User: What chemical problem does this site on bacterial cyclic pyranopterin monophosphate synthase pose for a binder?

Reply: It combines a largely nonpolar helical surface with a strand edge that carries charged side chains. A binder has to cover the greasy part, satisfy exposed backbone groups and accommodate the charges, all in one pose. The structures and the changes in binding discussed here are computed predictions, not measurements.

User: The target sequence is: MSGLTHFDAKGDAHMVDVSGKDVTSRTATARGAVLMAPETLALVTENRAKKGDVLAVARLAGIMAAKRTADLVPLCHPLMLSKVTVELTPRLTGEGEARVEIEATVRVEGRTGVEMEALTAVSVAALTVYDMLKATDKAMRLTDIRLVHKDGGRSGAFHAT

The starting design, an 82-residue minibinder, is: DEFEIESGGRRLRGSDFDPDADPPADVEEWIIDAGPDLIADDRAFRLRVQLLRLAAEDPDVAIEMQLLPEEGRVRIRVFRRR

Predicted complex (target, then binder):
């Protein structure tokens, strides 16, 4: 649970000591979505050429959040990220559910994983979508925020959907 | 600002949240009474980050949030995907 935070025998909080870990390529991918009314999604998609502002602003907010995760998560190591991508995809399902799907992938050459950076990117991107549309749709839901992939380091990789 | 977290059928206030402790393993839903500034509130943000740690540690865990600003509440569900 607290791989980035540790308490010693005296109860003092410390950052995790990574001095003995190898520098490796480490990648994490997270996903999430913002559920909304179909008419709310239409506002996003109908203004895309002129107003890609919702998706573009949320993308940038997610990227910035990934890079600033150490400022936001107590006792987290500052990391030099080599790649951050955030993709937002409007989607209307065959059952009439409207959403913006979000996927963030983060890579570092470093000694710690980037799971929190990917999840933070998705969460902040989702909150930004909500914040920009909340005057129109007060019932939006940020949902299914999860880690779907990690690899690198000595522990190996896993995938989820 | 004050908010509440409801856990396992009991309500927890946000002032009782310890960001350095593991969340209870058996909790699947939180209801946070956070007031109108729930996105911008620094304590509410830190709580959301700590809940994201559950998803970081367990690939079967997903999080859902519903922000209810007119009620001053955030409903958070932590659930397992298959």
């Amino acid at each position: 649970m607290s791989g980035l935070t540790h308490f010693d025998a005296k109860g003092d909080a410390h950052m995790v000591d990574v001095s003995g870990k190898d520098v490796t390529s480490r990648t994490a991918t997270a996903r999430g979505a913002v559920l909304m009314a179909p008419e709310t999604l239409a506002l996003v998609t109908e203004n895309r050429a002129k107003k890609g502002d919702v998706l573009a602003v949320a993308r940038l907010a997610g990227i910035m959040a990934a890079k600033r995760t150490a400022d936001l998560v107590p006792l987290c190591h500052p990391l030099m990220l080599s790649k951050v991508t955030v993709e937002l995809t409007p989607r209307l399902t065959g059952e009439g559910e409207a959403r913006v799907e979000i996927e963030a992938t983060v890579r570092v050459e470093g000694r710690t994983g980037v799971e929190m950076e990917a999840l933070t990117a998705v969460s902040v991107a989702a909150l930004t979508v909500y914040d920009m549309l909340k005057a129109t749709d007060k019932a939006m839901r940020l949902t299914d925020i999860r880690l779907v992939h990690k690899d690198g380091g000595r522990s190996g990789a896993f995938h989820a959907t | 600002d004050e908010f509440e977290i409801e856990s396992g059928g009991r309500r927890l206030r946000g002032s009782d949240f310890d960001p350095d402790a593991d969340p209870p393993a058996d909790v699947e839903e939180w209801i946070i009474d956070a007031g109108p500034d729930l996105i911008a509130d620094d304590r509410a943000f830190r709580l959301r980050v700590q809940l994201l740690r559950l998803a970081a540690e367990d690939p079967d865990v997903a999080i859902e949030m519903q922000l209810l600003p007119e009620e001053g509440r955030v409903r958070i569900r932590v659930f397992r995907r298959r």

How do they fit together?

Reply: In the model, the binder's first helix lies across target L72, V73, M116 and L119. Its third strand pairs with the target's strand through backbone hydrogen bonds, from binder I63 to target D144 and I145 and from binder M65 to target L142. Binder E64 and R81 form salt bridges with target R141 and D144, respectively.

User: After L52I, is the binder predicted to attach better than before?

Reply: No, far less well. L52, in the binder's helix, rests against target L119, and with isoleucine there is no longer a reliable pose to inspect. The two side chains are the same size, but isoleucine branches at the beta carbon, next to the backbone. That probably fits this spot poorly and may also make the helix less stable. The starting design remains the current lead.

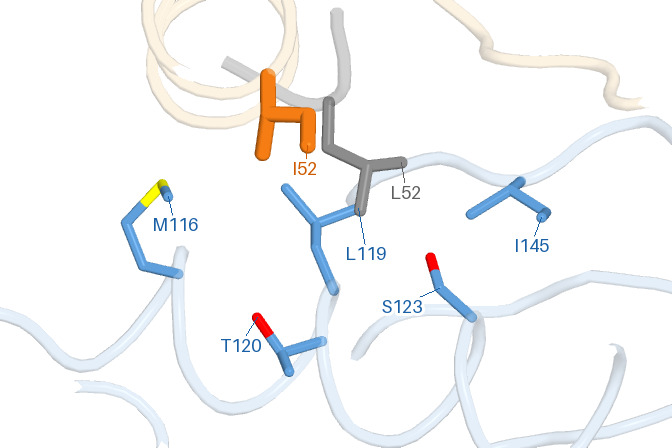
L52I is shown with target M116, L119, T120, S123 and I145, with the old side chain in gray, the new one in orange and target residues in blue. In every panel, a dashed line is a polar contact in that particular model; the text goes by what most predictions agree on, which may be fewer bonds.

User: Does L52V render the binder less effective in the predictions?

Reply: Yes, much less effective. Again the model cannot place the binder with confidence, so no new contacts can be compared with leucine's hold on target L119. Valine is shorter and also beta-branched. Together, these variants suggest that the position needs leucine's shape as well as its hydrophobicity.

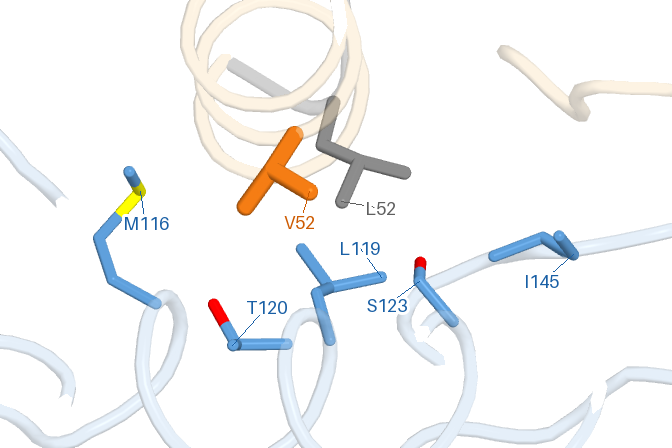
L52V is shown with target M116, L119, T120, S123 and I145.

User: Predicted gain, loss or no change from D20A?

Reply: Essentially no change. Position 20 lies in a binder loop, where neither aspartate nor alanine touches the target consistently. The negative charge seems to matter little to the interface, and the substitution is not carried forward.

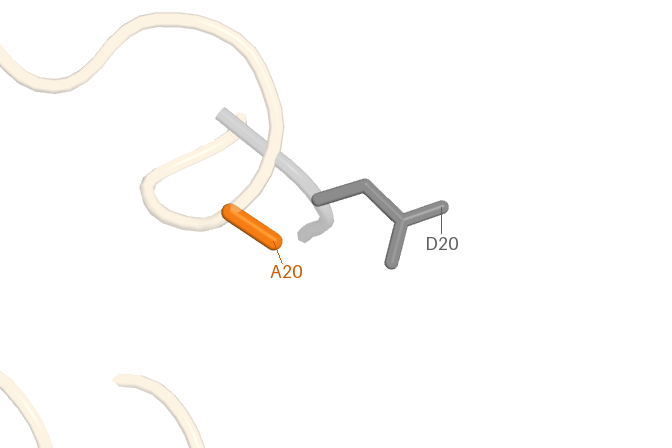
D20A is shown with the old binder laid onto the new pose and no target residue near enough to draw.

User: Does R48L impair modelled binding?

Reply: No, it improves it. R48, in the binder's helix, only grazes target L127. Leucine brushes both L127 and S123, while binder A62 loses its contact with target R146. The new contact is light, so the benefit may come from removing a charge beside a nonpolar surface more than from added packing. This variant becomes the current lead.

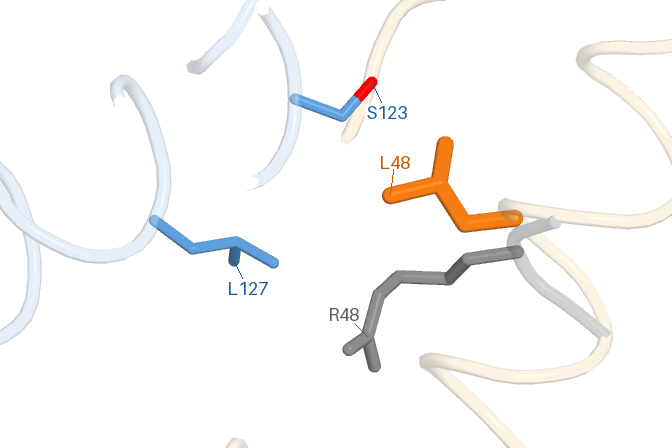
R48L is shown with target S123 and L127.

User: So if I add V49L, does predicted binding go down?

Reply: No, it goes up. Valine at this helix position of the binder touches target V73, and the longer leucine reaches L72 as well. Fuller coverage of that nonpolar patch plausibly explains the gain, which comes even though binder R53 loses a hydrogen bond to the backbone of target P74. The current lead is now R48L/V49L.

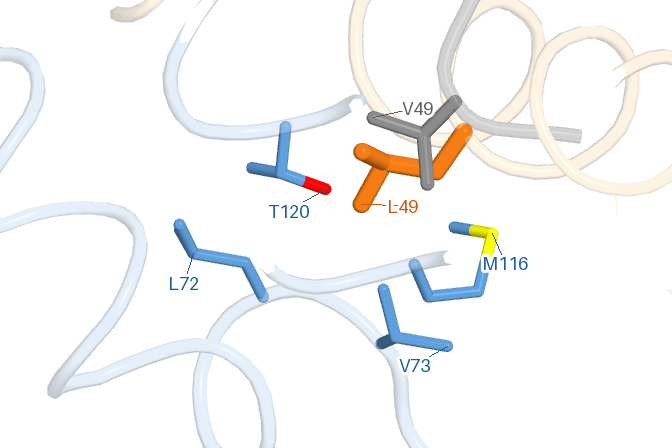
V49L is shown with target L72, V73, M116 and T120.

User: With P36A, is the binder expected to attach more firmly?

Reply: No, less firmly. The backbone of P36, in a binder loop, hydrogen-bonds to target K134, whereas alanine makes no lasting contact. Binder L67 also comes away from target L127, and binder R75 is no longer close to the like-charged target R141. Alanine has the same backbone carbonyl, so proline's contribution is probably rigidity, holding the loop where the bond can form. The current lead keeps P36.

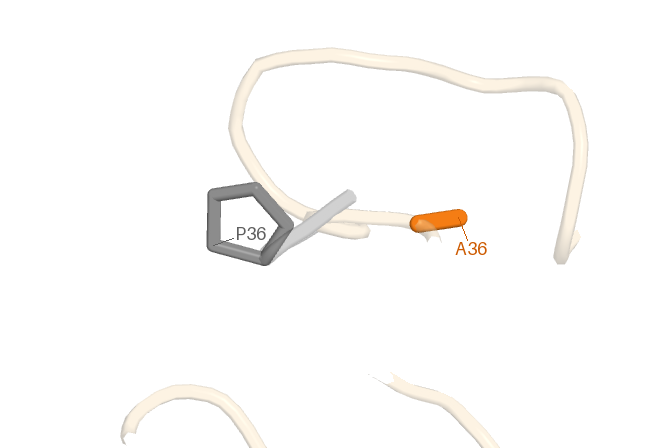
P36A is shown with the old binder laid onto the new pose and no target residue within drawing range.

User: Does L49K make for a less effective binder in the model?

Reply: Yes, far less effective. The binder's leucine covers target L72 and V73, while lysine leaves both and lies against target M116. It likely pays twice, by giving up that packing and by bringing a charge into nonpolar surroundings. Binder R75 again moves away from target R141, but any relief from repulsion does not compensate.

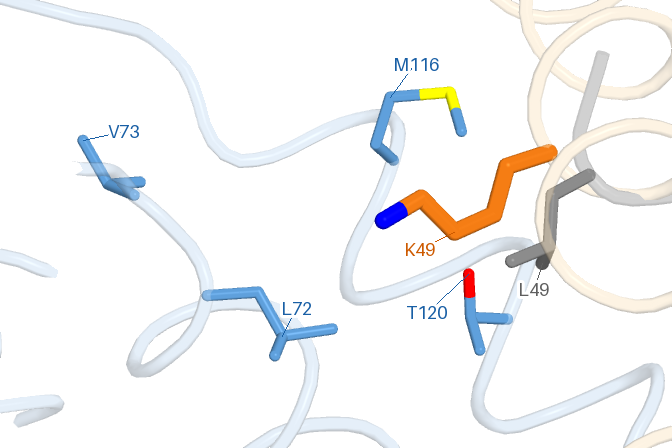
L49K is shown with target L72, V73, M116 and T120.

User: Is P69F a computed gain, a loss or neither?

Reply: A large loss. In this binder loop, proline and phenylalanine alike make only glancing contact with target Y130. The differences appear elsewhere: binder L38, I39 and L67 all lose contact with target L127, although binder E64 gains a hydrogen bond to target T143. Replacing the proline may reshape the loop and disturb the nonpolar cluster around L127, with the aromatic ring adding little in return.

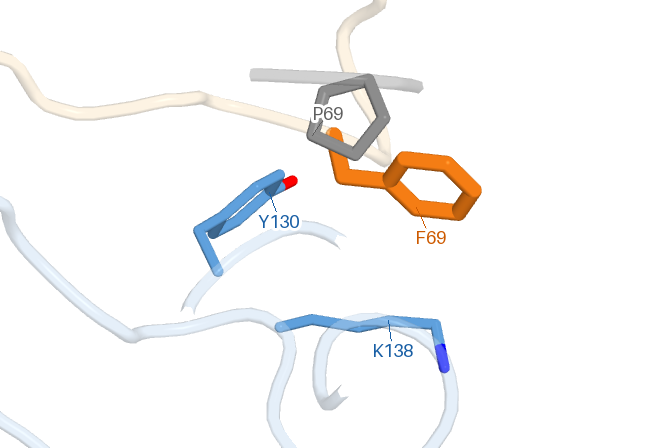
P69F is shown with target Y130 and K138.

User: Is predicted binding impaired by L49A?

Reply: Yes, it is impaired. Alanine cannot reach target L72 and V73 as leucine does, and only skims target M116. Binder L38 also loses target L127, and binder F45 loses target V124. A lone methyl group probably leaves the space underfilled and lets neighbouring contacts loosen.

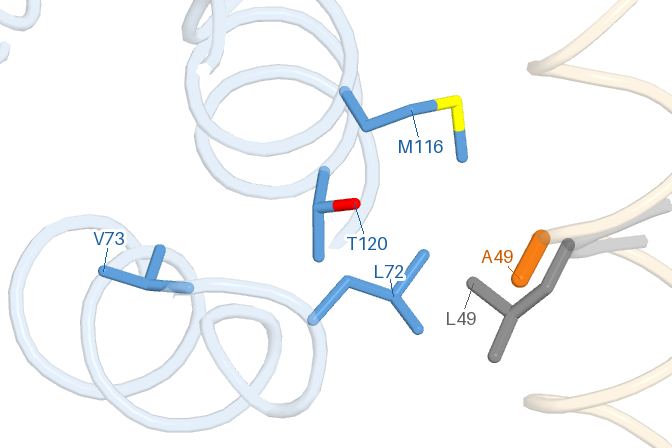
L49A is shown with target L72, V73, M116 and T120.

User: And if I introduce L49G, does modelled binding fall?

Reply: Yes, it drops. Glycine likewise gives up target L72 and V73 and retains just a faint touch on M116, while binder R75 parts from target R141. It offers no side chain for packing and tends to destabilize helices. Across the variants at binder position 49, too little bulk appears costly and a positive charge costlier still. Leucine stays.

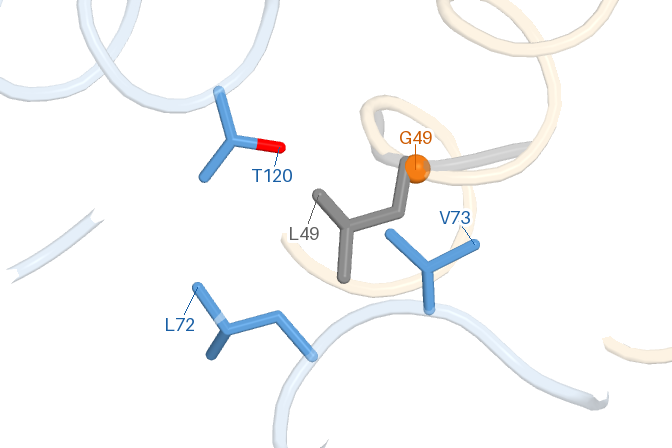
L49G is shown with target L72, V73 and T120.

User: Does the model have the binder attaching better after R53L?

Reply: No, much less well. Arginine and leucine at this helix position of the binder both lie against target M116. The variant even adds contacts, from binder L49 to target T120 and from binder E64 to target R141, so the contacts do not explain the loss. Arginine's long chain and polar tip may suit this spot in a way leucine cannot, and the current lead retains it.

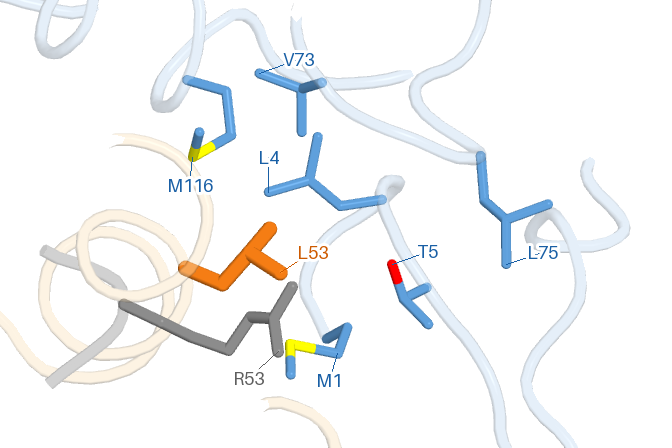
R53L is shown with target M1, L4, T5, V73, L75 and M116.

User: Is the binder expected to be less effective with A55R?

Reply: Yes, by a wide margin. A55, in the binder's helix, sits against target L119, and with arginine no trustworthy pose emerges. A spot where a methyl group meets the target probably has little room for a long, charged side chain, though this variant cannot separate size from charge.

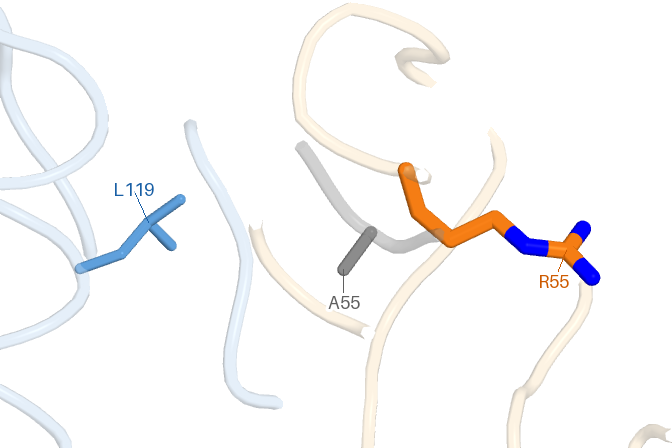
A55R is shown with target L119.

User: Gain, loss or no change in the prediction for P19L?

Reply: A gain. Neither proline nor leucine in this binder loop makes persistent contact with the target. The new interaction is elsewhere, a hydrogen bond from binder R81 to the backbone of target T161. The effect is presumably indirect, perhaps a small adjustment of the binder's fold, but the contacts do not show how. The current lead becomes P19L/R48L/V49L.

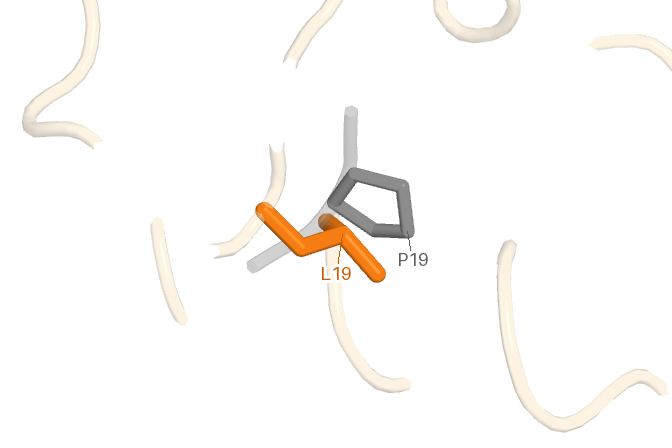
P19L is shown with no target residue near enough to draw.

User: Does L67Y harm predicted binding?

Reply: Yes, it weakens it. L67, on the binder's third strand, nestles among target L127, Y130 and L142, whereas tyrosine keeps only Y130. Its flat ring and polar hydroxyl seem to fit this nonpolar recess less well than leucine does, so L67 stays.

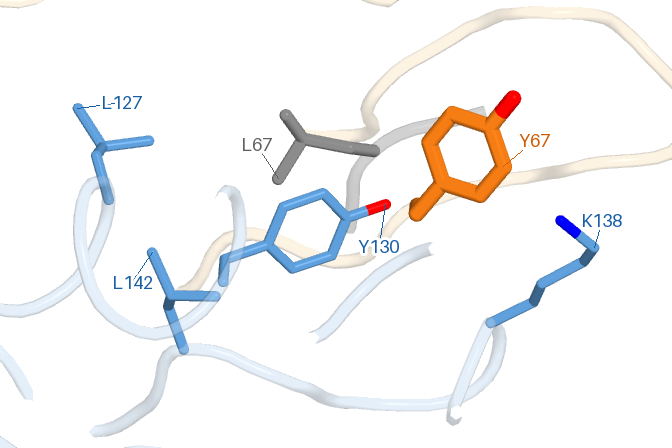
L67Y is shown with target L127, Y130, K138 and L142.

User: If I make L38S, does computed binding go down?

Reply: Yes, it declines. L38, in a binder loop, leans on target L127, and the small, polar serine has no stable contact. Nearby residues rearrange: binder I39 trades target V124 for Y130, binder F45 picks up target L127, and binder L49 trades target M116 for V73. These shifts apparently do not replace the leucine's packing.

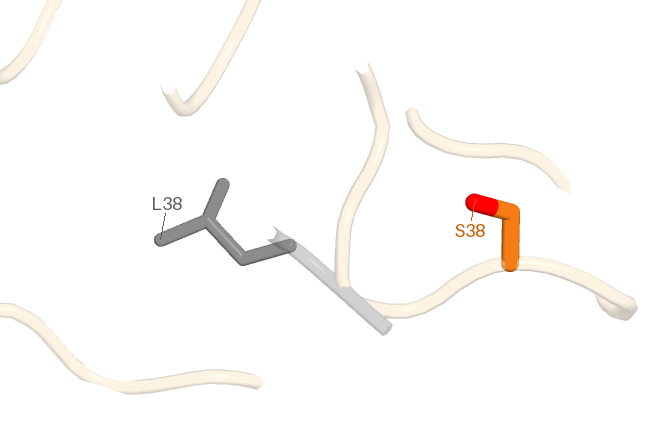
L38S is shown with the old binder laid onto the new pose and no target residue close enough to draw.

User: Which design comes out best overall?

Reply: P19L/R48L/V49L, which is predicted to bind far better than the starting design and has a confidently modelled interface. Its sequence is: DEFEIESGGRRLRGSDFDLDADPPADVEEWIIDAGPDLIADDRAFRLLLQLLRLAAEDPDVAIEMQLLPEEGRVRIRVFRRR

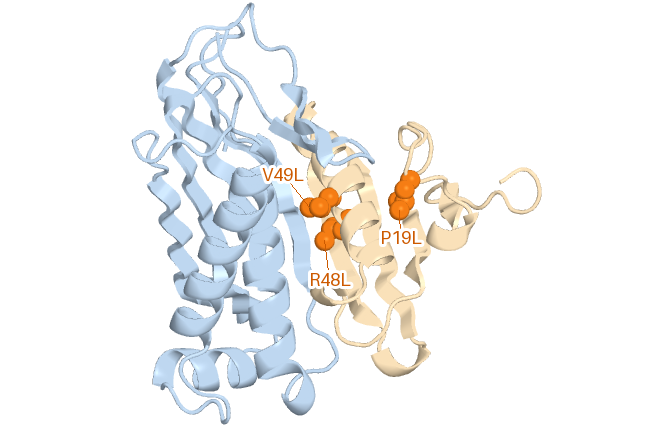
The whole final complex is shown with the target in pale blue, the binder in pale orange and the side chains that differ from the start as orange spheres.

User: What does this target want from a binder?

Reply: The predictions favor closely fitted nonpolar side chains over the target's helical surface. On the binder's helix, that means leucine at 52 and alanine at 55 against target L119, and leucine over arginine at 48. Position 49 also favors leucine, which meets target L72 and V73 in some models and M116 and T120 in the final one. Position 53, beside target M116, does better with arginine than with leucine.

Around target L127, the predictions favor binder L38 and L67, with binder I39 and F45 covering target V124. The design also retains the backbone pairing of binder I63 and M65 and the salt bridges of binder E64 and R81, though no variant tests these directly.

In the binder, they argue against beta-branching at 52, tiny side chains or lysine at 49, arginine at 55, tyrosine at 67 and serine at 38. Prolines need judging individually: the predictions favor keeping P36 and P69, which border the interface, but prefer leucine at 19, away from it.